The target is purine nucleoside phosphorylase from Bacillota.

Target sequence: MILVSACLFGVNCRYDGKNSLSEQLREFLKNHDFVLACPEELGGKPTPREPNEIINGTGKDVLEGKARIKSKKGEDSTEEFLKGAYKALEIAKENKCEFAILKSKSPSCGYGRIYNGEFNGDKIRGNGVTAELLSQNGIKVFTEENLEEFFKEYEMHKS

Starting binder sequence: DEFERKLMKNFLIEALERYGKYFLVFKFRYNEPPAVTYMSPSVTITVTFKGEFIVKFYEYLEEDVEIVEKLKKLFLEVLEKVKSQ

In silico complex, binder last:
């Protein structure tokens, strides 16, 4: 089973009310079992909403209580993002998800690179809070930026 | 079979386009038998390729009843379109 960030399938759940549809991913998924969710909405954030970044850290630091997630205006959404991450993990476990395809760079779903918390477009190495939590629980995480690696891993797992 | 999977794929996509903001989780079962599941905090709706609606309300919200009826109408619309192909 594959957990997928809902915006990659065309659901309008991005902070700005738009989506990040990946046509290649959606065509692949039409012939496979999957589950769509937006961790930020699972945590209670509305759509649309203010954009957020992890302040002075990564998703690992948020999970450890060492960093916060805030909007540019300073509104703290750390608890909502944590709630959403744990709900996403629960969904993944209930559906026996071995893979997750998450939206790149997001404070929740980013994998490998995330925005640096200064709201200036710059990035650091690290994971969003959901991506980190899923990865710590043995779920293989990919983004829309490395789908070819996902397809290779999935085909090897299938056989 | 191929008709059943085409029906449920089209139903999923149409429901996402029209009612995607209403739900938090969408599940697609491609095989045995094809089905889709739509989840919000207050309701879970599973729809099979035969048009069976399995609905679980976690609390009474009139809007959840309305969305179930809208999905039933949508299923029939998609069914007719797929039949005509």
């Amino acid at each position: 089973m594959i957990l997928v960030s809902a915006c990659l399938f065309g659901v309008n759940c991005r902070y700005d009310g738009k989506n990040s549809l990946s046509e290649q991913l959606r065509e692949f998924l039409k012939n496979h079992d999957f589950v769509l969710a937006c961790p930020e909405e699972l945590g209670g954030k509305p759509t649309p909403r203010e954009p957020n970044e992890i302040i002075n850290g990564t998703g690992k630091d948020v999970l450890e209580g060492k960093a916060r997630i805030k909007s540019k205006k300073g509104e703290d959404s750390t608890e909502e993002f944590l709630k959403g991450a744990y709900k996403a993990l629960e969904i993944a476990k209930e559906n026996k998800c071995e893979f997750a395809i998450l939206k790149s760079k997001s404070p929740s779903c980013g994998y490998g690179r995330i925005y640096n918390g200064e709201f200036n477009g710059d990035k650091i190495r690290g994971n969003g809070v959901t991506a980190e939590l899923l990865s710590q629980n043995g779920i293989k995480v990919f983004t829309e930026e490395n789908l070819e690696e996902f397809f290779k891993e999935y085909e090897m797992h299938k056989s | 079979d191929e008709f059943e999977r085409k029906l449920m794929k089209n139903f999923l996509i149409e429901a996402l386009e029209r009612y995607g903001k209403y739900f938090l989780v969408f599940k697609f079962r491609y095989n045995e038998p094809p089905a889709v599941t739509y989840m919000s905090p207050s309701v879970t709706i599973t729809v099979t390729f035969k048009g069976e609606f399995i609905v679980k309300f976690y609390e009474y919200l009139e809007e959840d009843v309305e969305i179930v009826e809208k999905l039933k109408k949508l299923f029939l619309e998609v069914l007719e379109k797929v039949k005509s192909q």

All structures here are computer models of the binder with its target, and the outcomes are predictions drawn from them, not measurements.

In round 1, the binder substitution K27→W decreased predicted affinity. K27, on the binder's first strand, lay against target N95 and hydrogen-bonded to it. Tryptophan kept both interactions and also reached target V35, so the contacts do not explain the decrease. The starting design remained the template, meaning the best design so far and the one on which the next substitution was made.

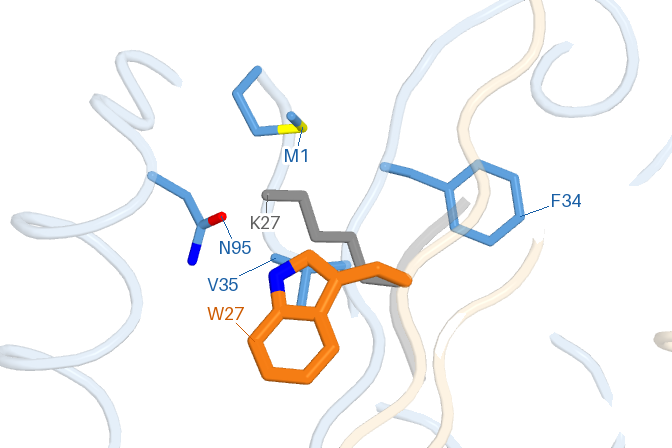
K27→W near target M1, F34, V35 and N95, with the old side chain in gray, the new one in orange and target residues in blue. In every panel, a dashed line is a polar contact in that particular model; the text counts only contacts that most of the models share.

F28→L, in round 2, was disfavored by the calculation. Binder F28, also on the first strand, formed a backbone hydrogen bond with target F34 and rested against that residue. Leucine preserved both interactions. The difference may be one of shape, since a branched aliphatic side chain meets an aromatic neighbor differently than a flat ring does. The template kept F28.

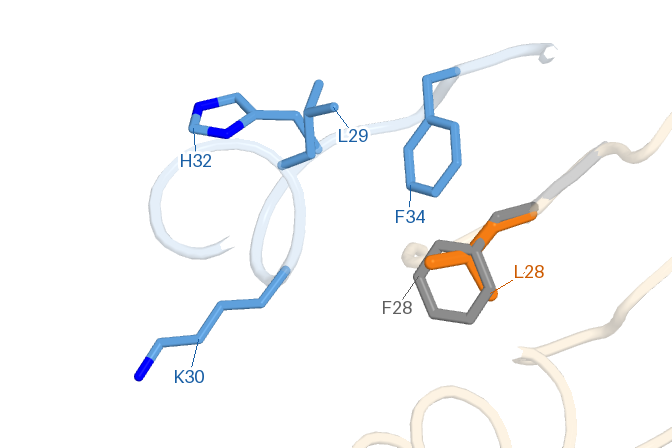
F28→L beside target L29, K30, H32 and F34.

Round 3 tried F28→H, and predicted affinity stayed about the same. Histidine retained the backbone bond and the contact with target F34, touched target K30, and added a hydrogen bond to the backbone of target H32. Elsewhere, binder L12 lost contact with target F9, and binder L24 with target E41. The gains and losses may have canceled, and the comparison with leucine suggests that a flat ring mattered more here than hydrophobicity alone. Histidine was not carried forward.

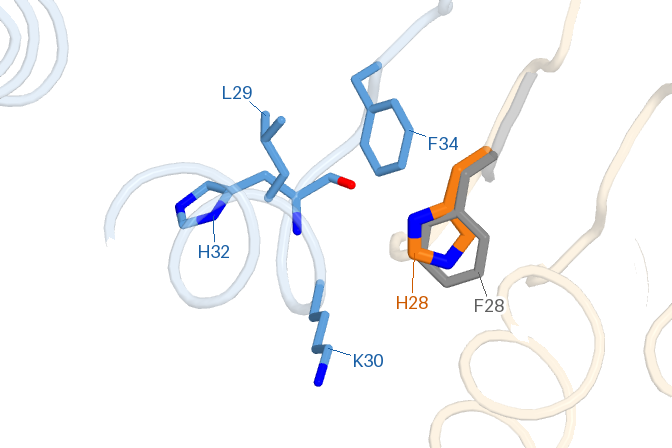
F28→H with target L29, K30, H32 and F34.

With L24→F in round 4, predicted affinity decreased sharply. L24, on the binder's first strand, had sat against E41 and L42 in a target helix. The variant could not be placed reliably on the target, so there were no new contacts to interpret. One possibility is that the larger, stiffer ring did not fit the space leucine had occupied. L24 stayed.

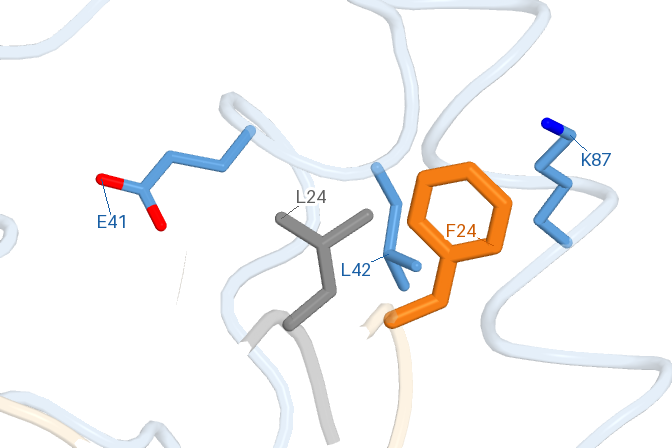
L24→F alongside target E41, L42 and K87.

The calculation strongly disfavored V25→F in round 5. V25, the next residue along the binder strand, only grazed target V35, L36, A37, L42 and I91. With phenylalanine there, the model gave no dependable binding arrangement. Light contact with several neighbors need not mean there is room to fill, and the ring may have pushed the binder strand away from the target. The template was unchanged.

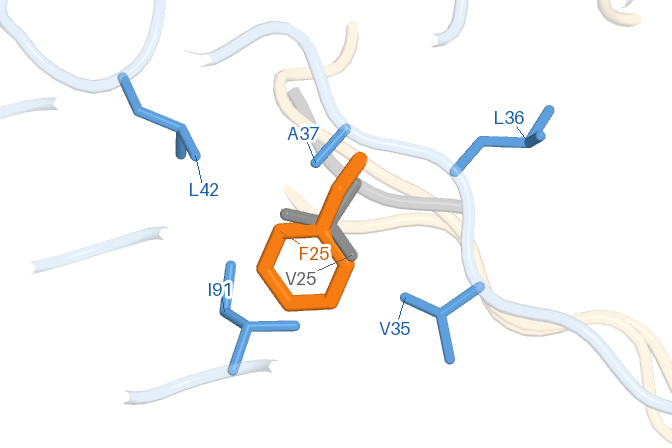
V25→F among target V35, L36, A37, L42 and I91.

Round 6, F28→N, brought a large decrease in predicted affinity. Where phenylalanine had lain against target F34 and bonded to its backbone, the asparagine variant had no trustworthy placement. Since histidine had been tolerated, polarity alone seems an unlikely cause. Asparagine offers neither a ring nor leucine's hydrophobic surface, which could explain why it fared worse than either. F28 was retained.

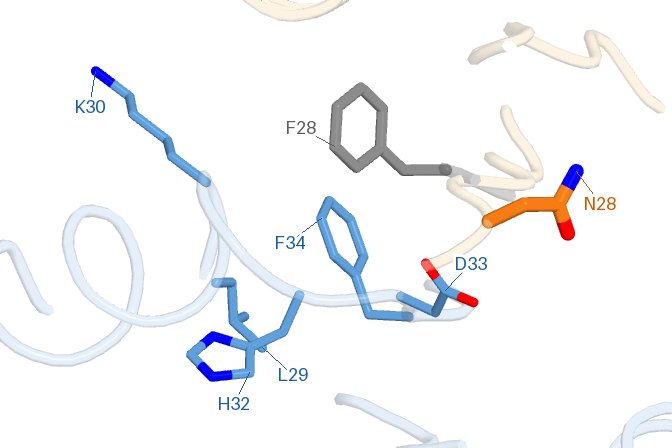
F28→N, laid onto the earlier design's pose, near target L29, K30, H32, D33 and F34.

In round 7, Y30→P was heavily disfavored by the calculation. Y30, in a binder loop, had touched target K30, N31 and H32, hydrogen-bonded to N31, and used its backbone to bond to target D33. The variant's position on the target was too uncertain to read. Proline removes the aromatic ring, lacks a backbone NH and restricts the loop's shape, and any of these could have contributed. Tyrosine stayed in the template.

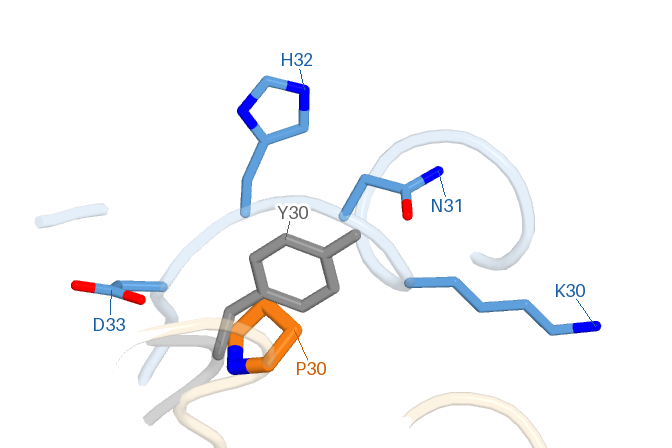
Y30→P next to target K30, N31, H32 and D33.

Y38→F, in round 8, increased predicted affinity. Position 38 lay on the binder's second strand, and neither residue made a consistent contact with the target, so the interface offers no explanation. Removing the hydroxyl may have suited the binder's own packing, though that is a guess. The F38 variant became the template.

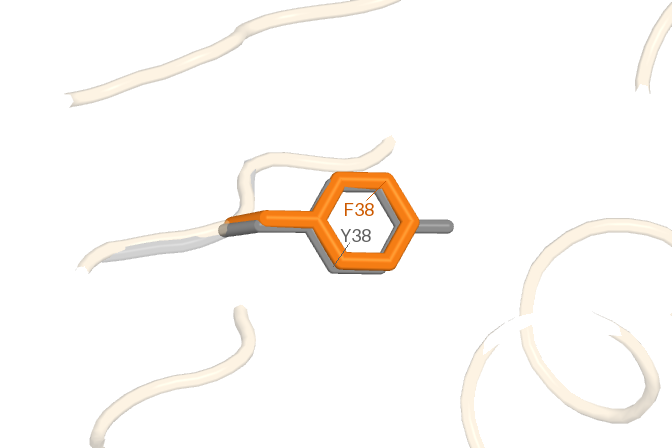
Y38→F on the binder, with no target residue close enough to be drawn.

Round 9 introduced L12→Y, and predicted affinity fell. From the binder's first helix, L12 had reached both F9 and F34 of the target. Tyrosine kept the contact with target F9 but lost F34. Leucine's compact shape probably suited the space by those rings better than a longer side chain with a polar tip. The template kept L12.

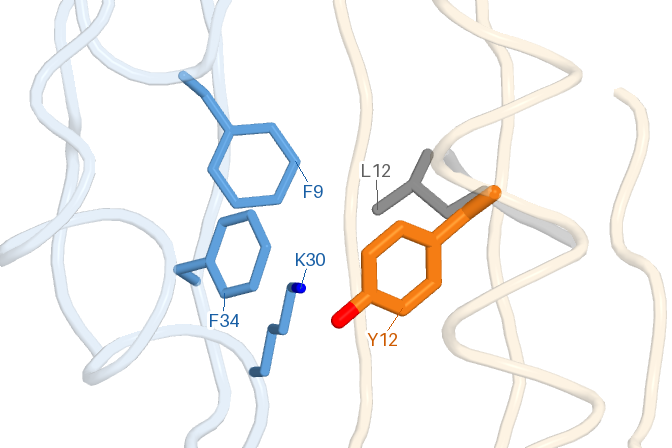
L12→Y near target F9, K30 and F34.

For F26→D in round 10, the decrease in predicted affinity was large. F26, on the binder's first strand, had contacted target V11 and L36 and shared a backbone hydrogen bond with L36. Aspartate held on to both interactions with L36 but no longer reached V11, while binder L24 picked up a contact with target L42. The likely cost was trading a broad nonpolar surface for a charge beside hydrophobic residues, which intact backbone pairing apparently could not offset. F26 remained.

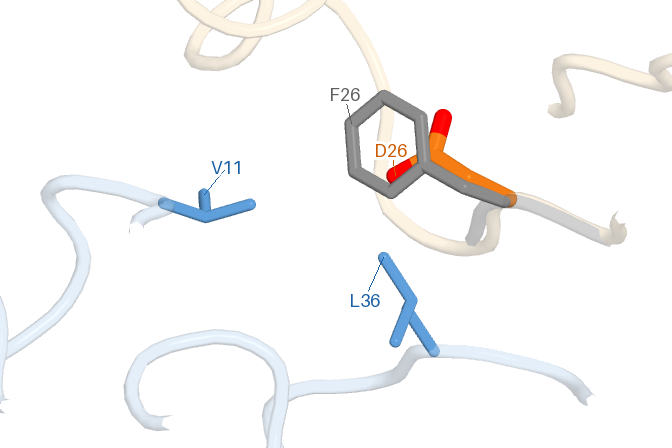
F26→D beside target V11 and L36.

In round 11, K9→F was strongly favored by the calculation. K9, on the binder's first helix, had touched only target K30, an encounter between like charges. Phenylalanine kept that contact and also settled against target F9, R26, L29 and F34. Binder I13 gained contacts with target F9 and R26, while binder Y30 lost its contact with target K30.

This patch of the target combines aromatic rings and a leucine with the aliphatic stems of arginine and lysine. A phenyl ring plausibly covered that nonpolar surface well, and removing the lysine may also have relieved charge repulsion. The new template carried K9→F + Y38→F.

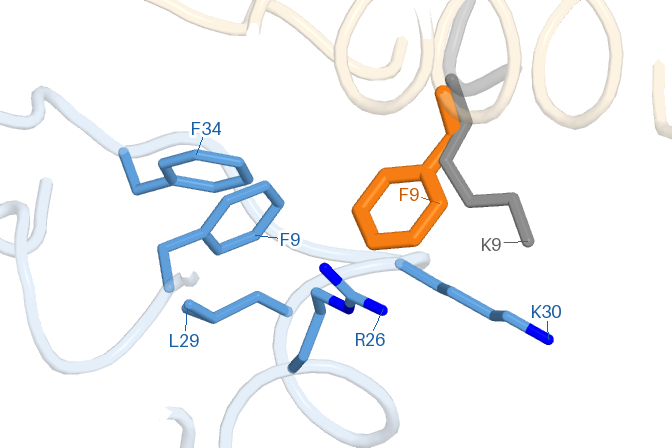
K9→F among target F9, R26, L29, K30 and F34.

Round 12 tested V25→G, which lowered predicted affinity steeply. Of valine's glancing contacts with target V35, L36, A37, L42 and I91, glycine retained only the one with L36. Binder I13 also lost touch with target R26. Valine favors strand geometry whereas glycine makes a backbone flexible, so the substitution may have loosened the strand as well as leaving a gap. It was not kept.

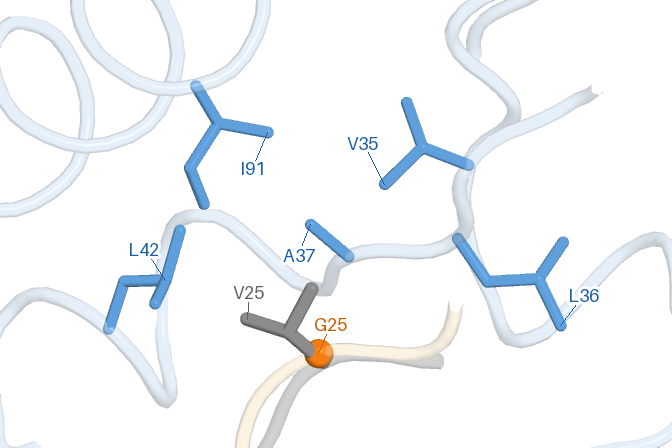
V25→G with target V35, L36, A37, L42 and I91.

V25→K, in round 13, decreased predicted affinity, though less severely than glycine or phenylalanine had. Lysine made firmer contact with target V35 and I91 than valine did, but it brought a charge into largely hydrophobic surroundings. Its flexible stem may have fitted more easily than a rigid ring while supplying surface that glycine lacked. Together these variants suggest a preference for a small, branched, nonpolar residue, and valine stayed.

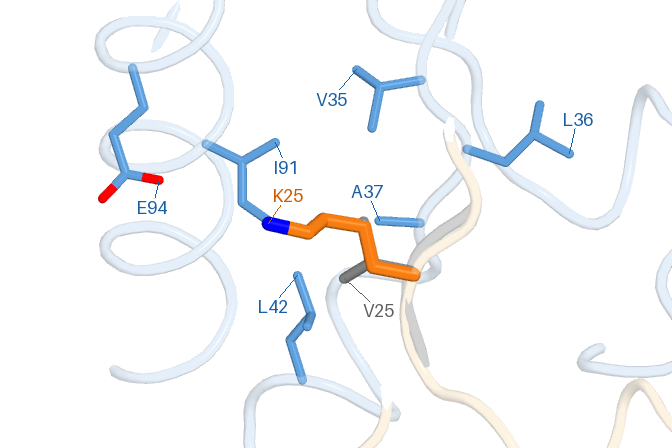
V25→K near target V35, L36, A37, L42, I91 and E94.

Round 14, L16→E, left predicted affinity essentially unchanged. L16, on the binder's first helix, had leaned on target F9 and V11, and glutamate kept only V11. This position may lie near enough to the rim for glutamate's stem to touch the target while its carboxylate stays in water. With no clear gain, the template retained leucine.

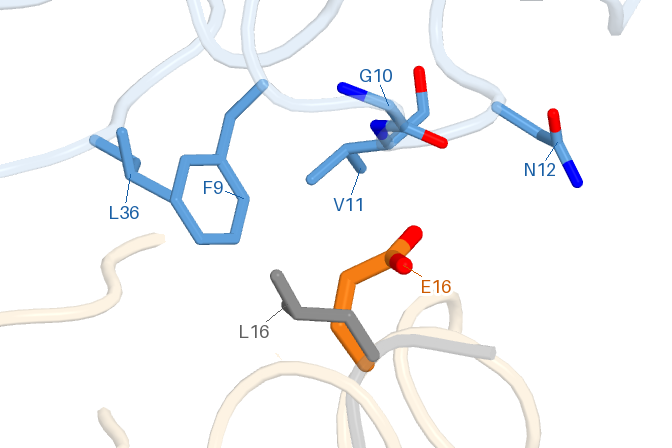
L16→E alongside target F9, G10, V11, N12 and L36.

In round 15, the binder substitution F9→E was strongly disfavored by the calculation. Glutamate contacted only target K30, giving up target F9, R26, L29 and F34. Binder I13 lost its contacts with target F9 and R26 as well, although binder R5 gained a hydrogen bond to target N31. A negative charge might look attractive beside target R26 and K30, but both lysine and glutamate fell far short of phenylalanine. That points to nonpolar coverage, more than charge, as what mattered here. The template kept phenylalanine.

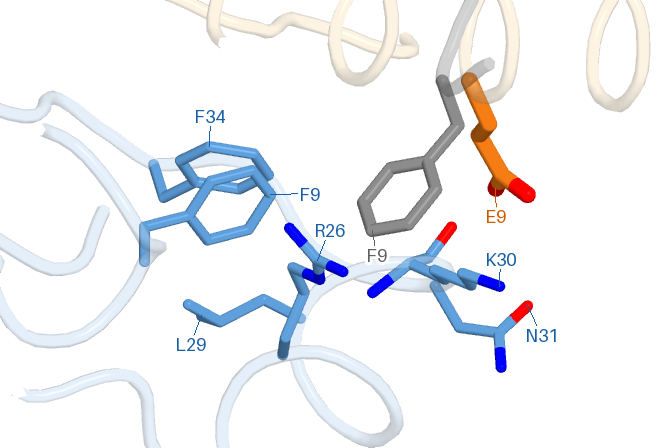
Binder F9→E with target F9, R26, L29, K30, N31 and F34.

The best design overall was the template from round 11, carrying K9→F + Y38→F. Its predicted affinity was far higher than that of the starting design, and its interface was modeled with confidence.

Final binder sequence: DEFERKLMFNFLIEALERYGKYFLVFKFRYNEPPAVTFMSPSVTITVTFKGEFIVKFYEYLEEDVEIVEKLKKLFLEVLEKVKSQ

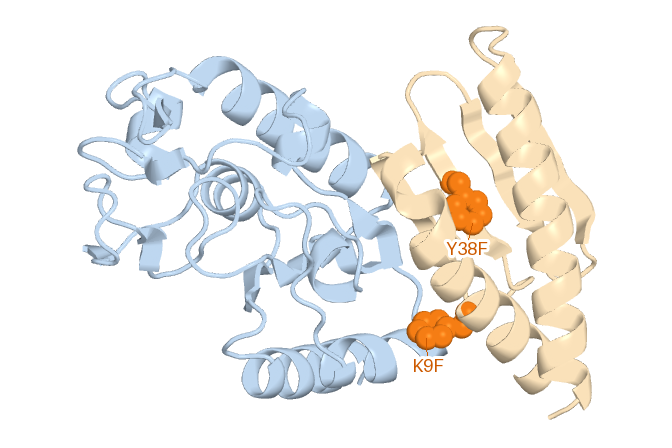
The whole final complex, with the target in pale blue, the binder in pale orange and the side chains from K9→F + Y38→F as orange spheres.

Against this target, the predictions favored a binder strand paired with the target's strand, next to a helix covering a nonpolar patch. On the helix, they favored phenylalanine at binder position 9, facing target F9, R26, L29, K30 and F34, and leucine over tyrosine at position 12. Binder I13 and L16 extended that surface, although position 16 also accepted glutamate.

On the strand, binder F26 and F28 made the backbone hydrogen bonds to target L36 and F34, respectively. The calculation preferred a large hydrophobe to aspartate at 26, a flat ring such as phenylalanine or histidine at 28, and the moderately sized leucine and valine at 24 and 25. It also preferred lysine to tryptophan at 27, by target N95, tyrosine to proline at 30, by target N31 to D33, and phenylalanine to tyrosine at 38, away from the interface.

The predictions argued against charges at binder positions 9, 25 and 26, bulky rings at 24 and 25, asparagine at 28, glycine at 25 and proline at 30. Extra contacts alone did not ensure higher predicted affinity, and the side chain's shape and polarity appeared to matter as well.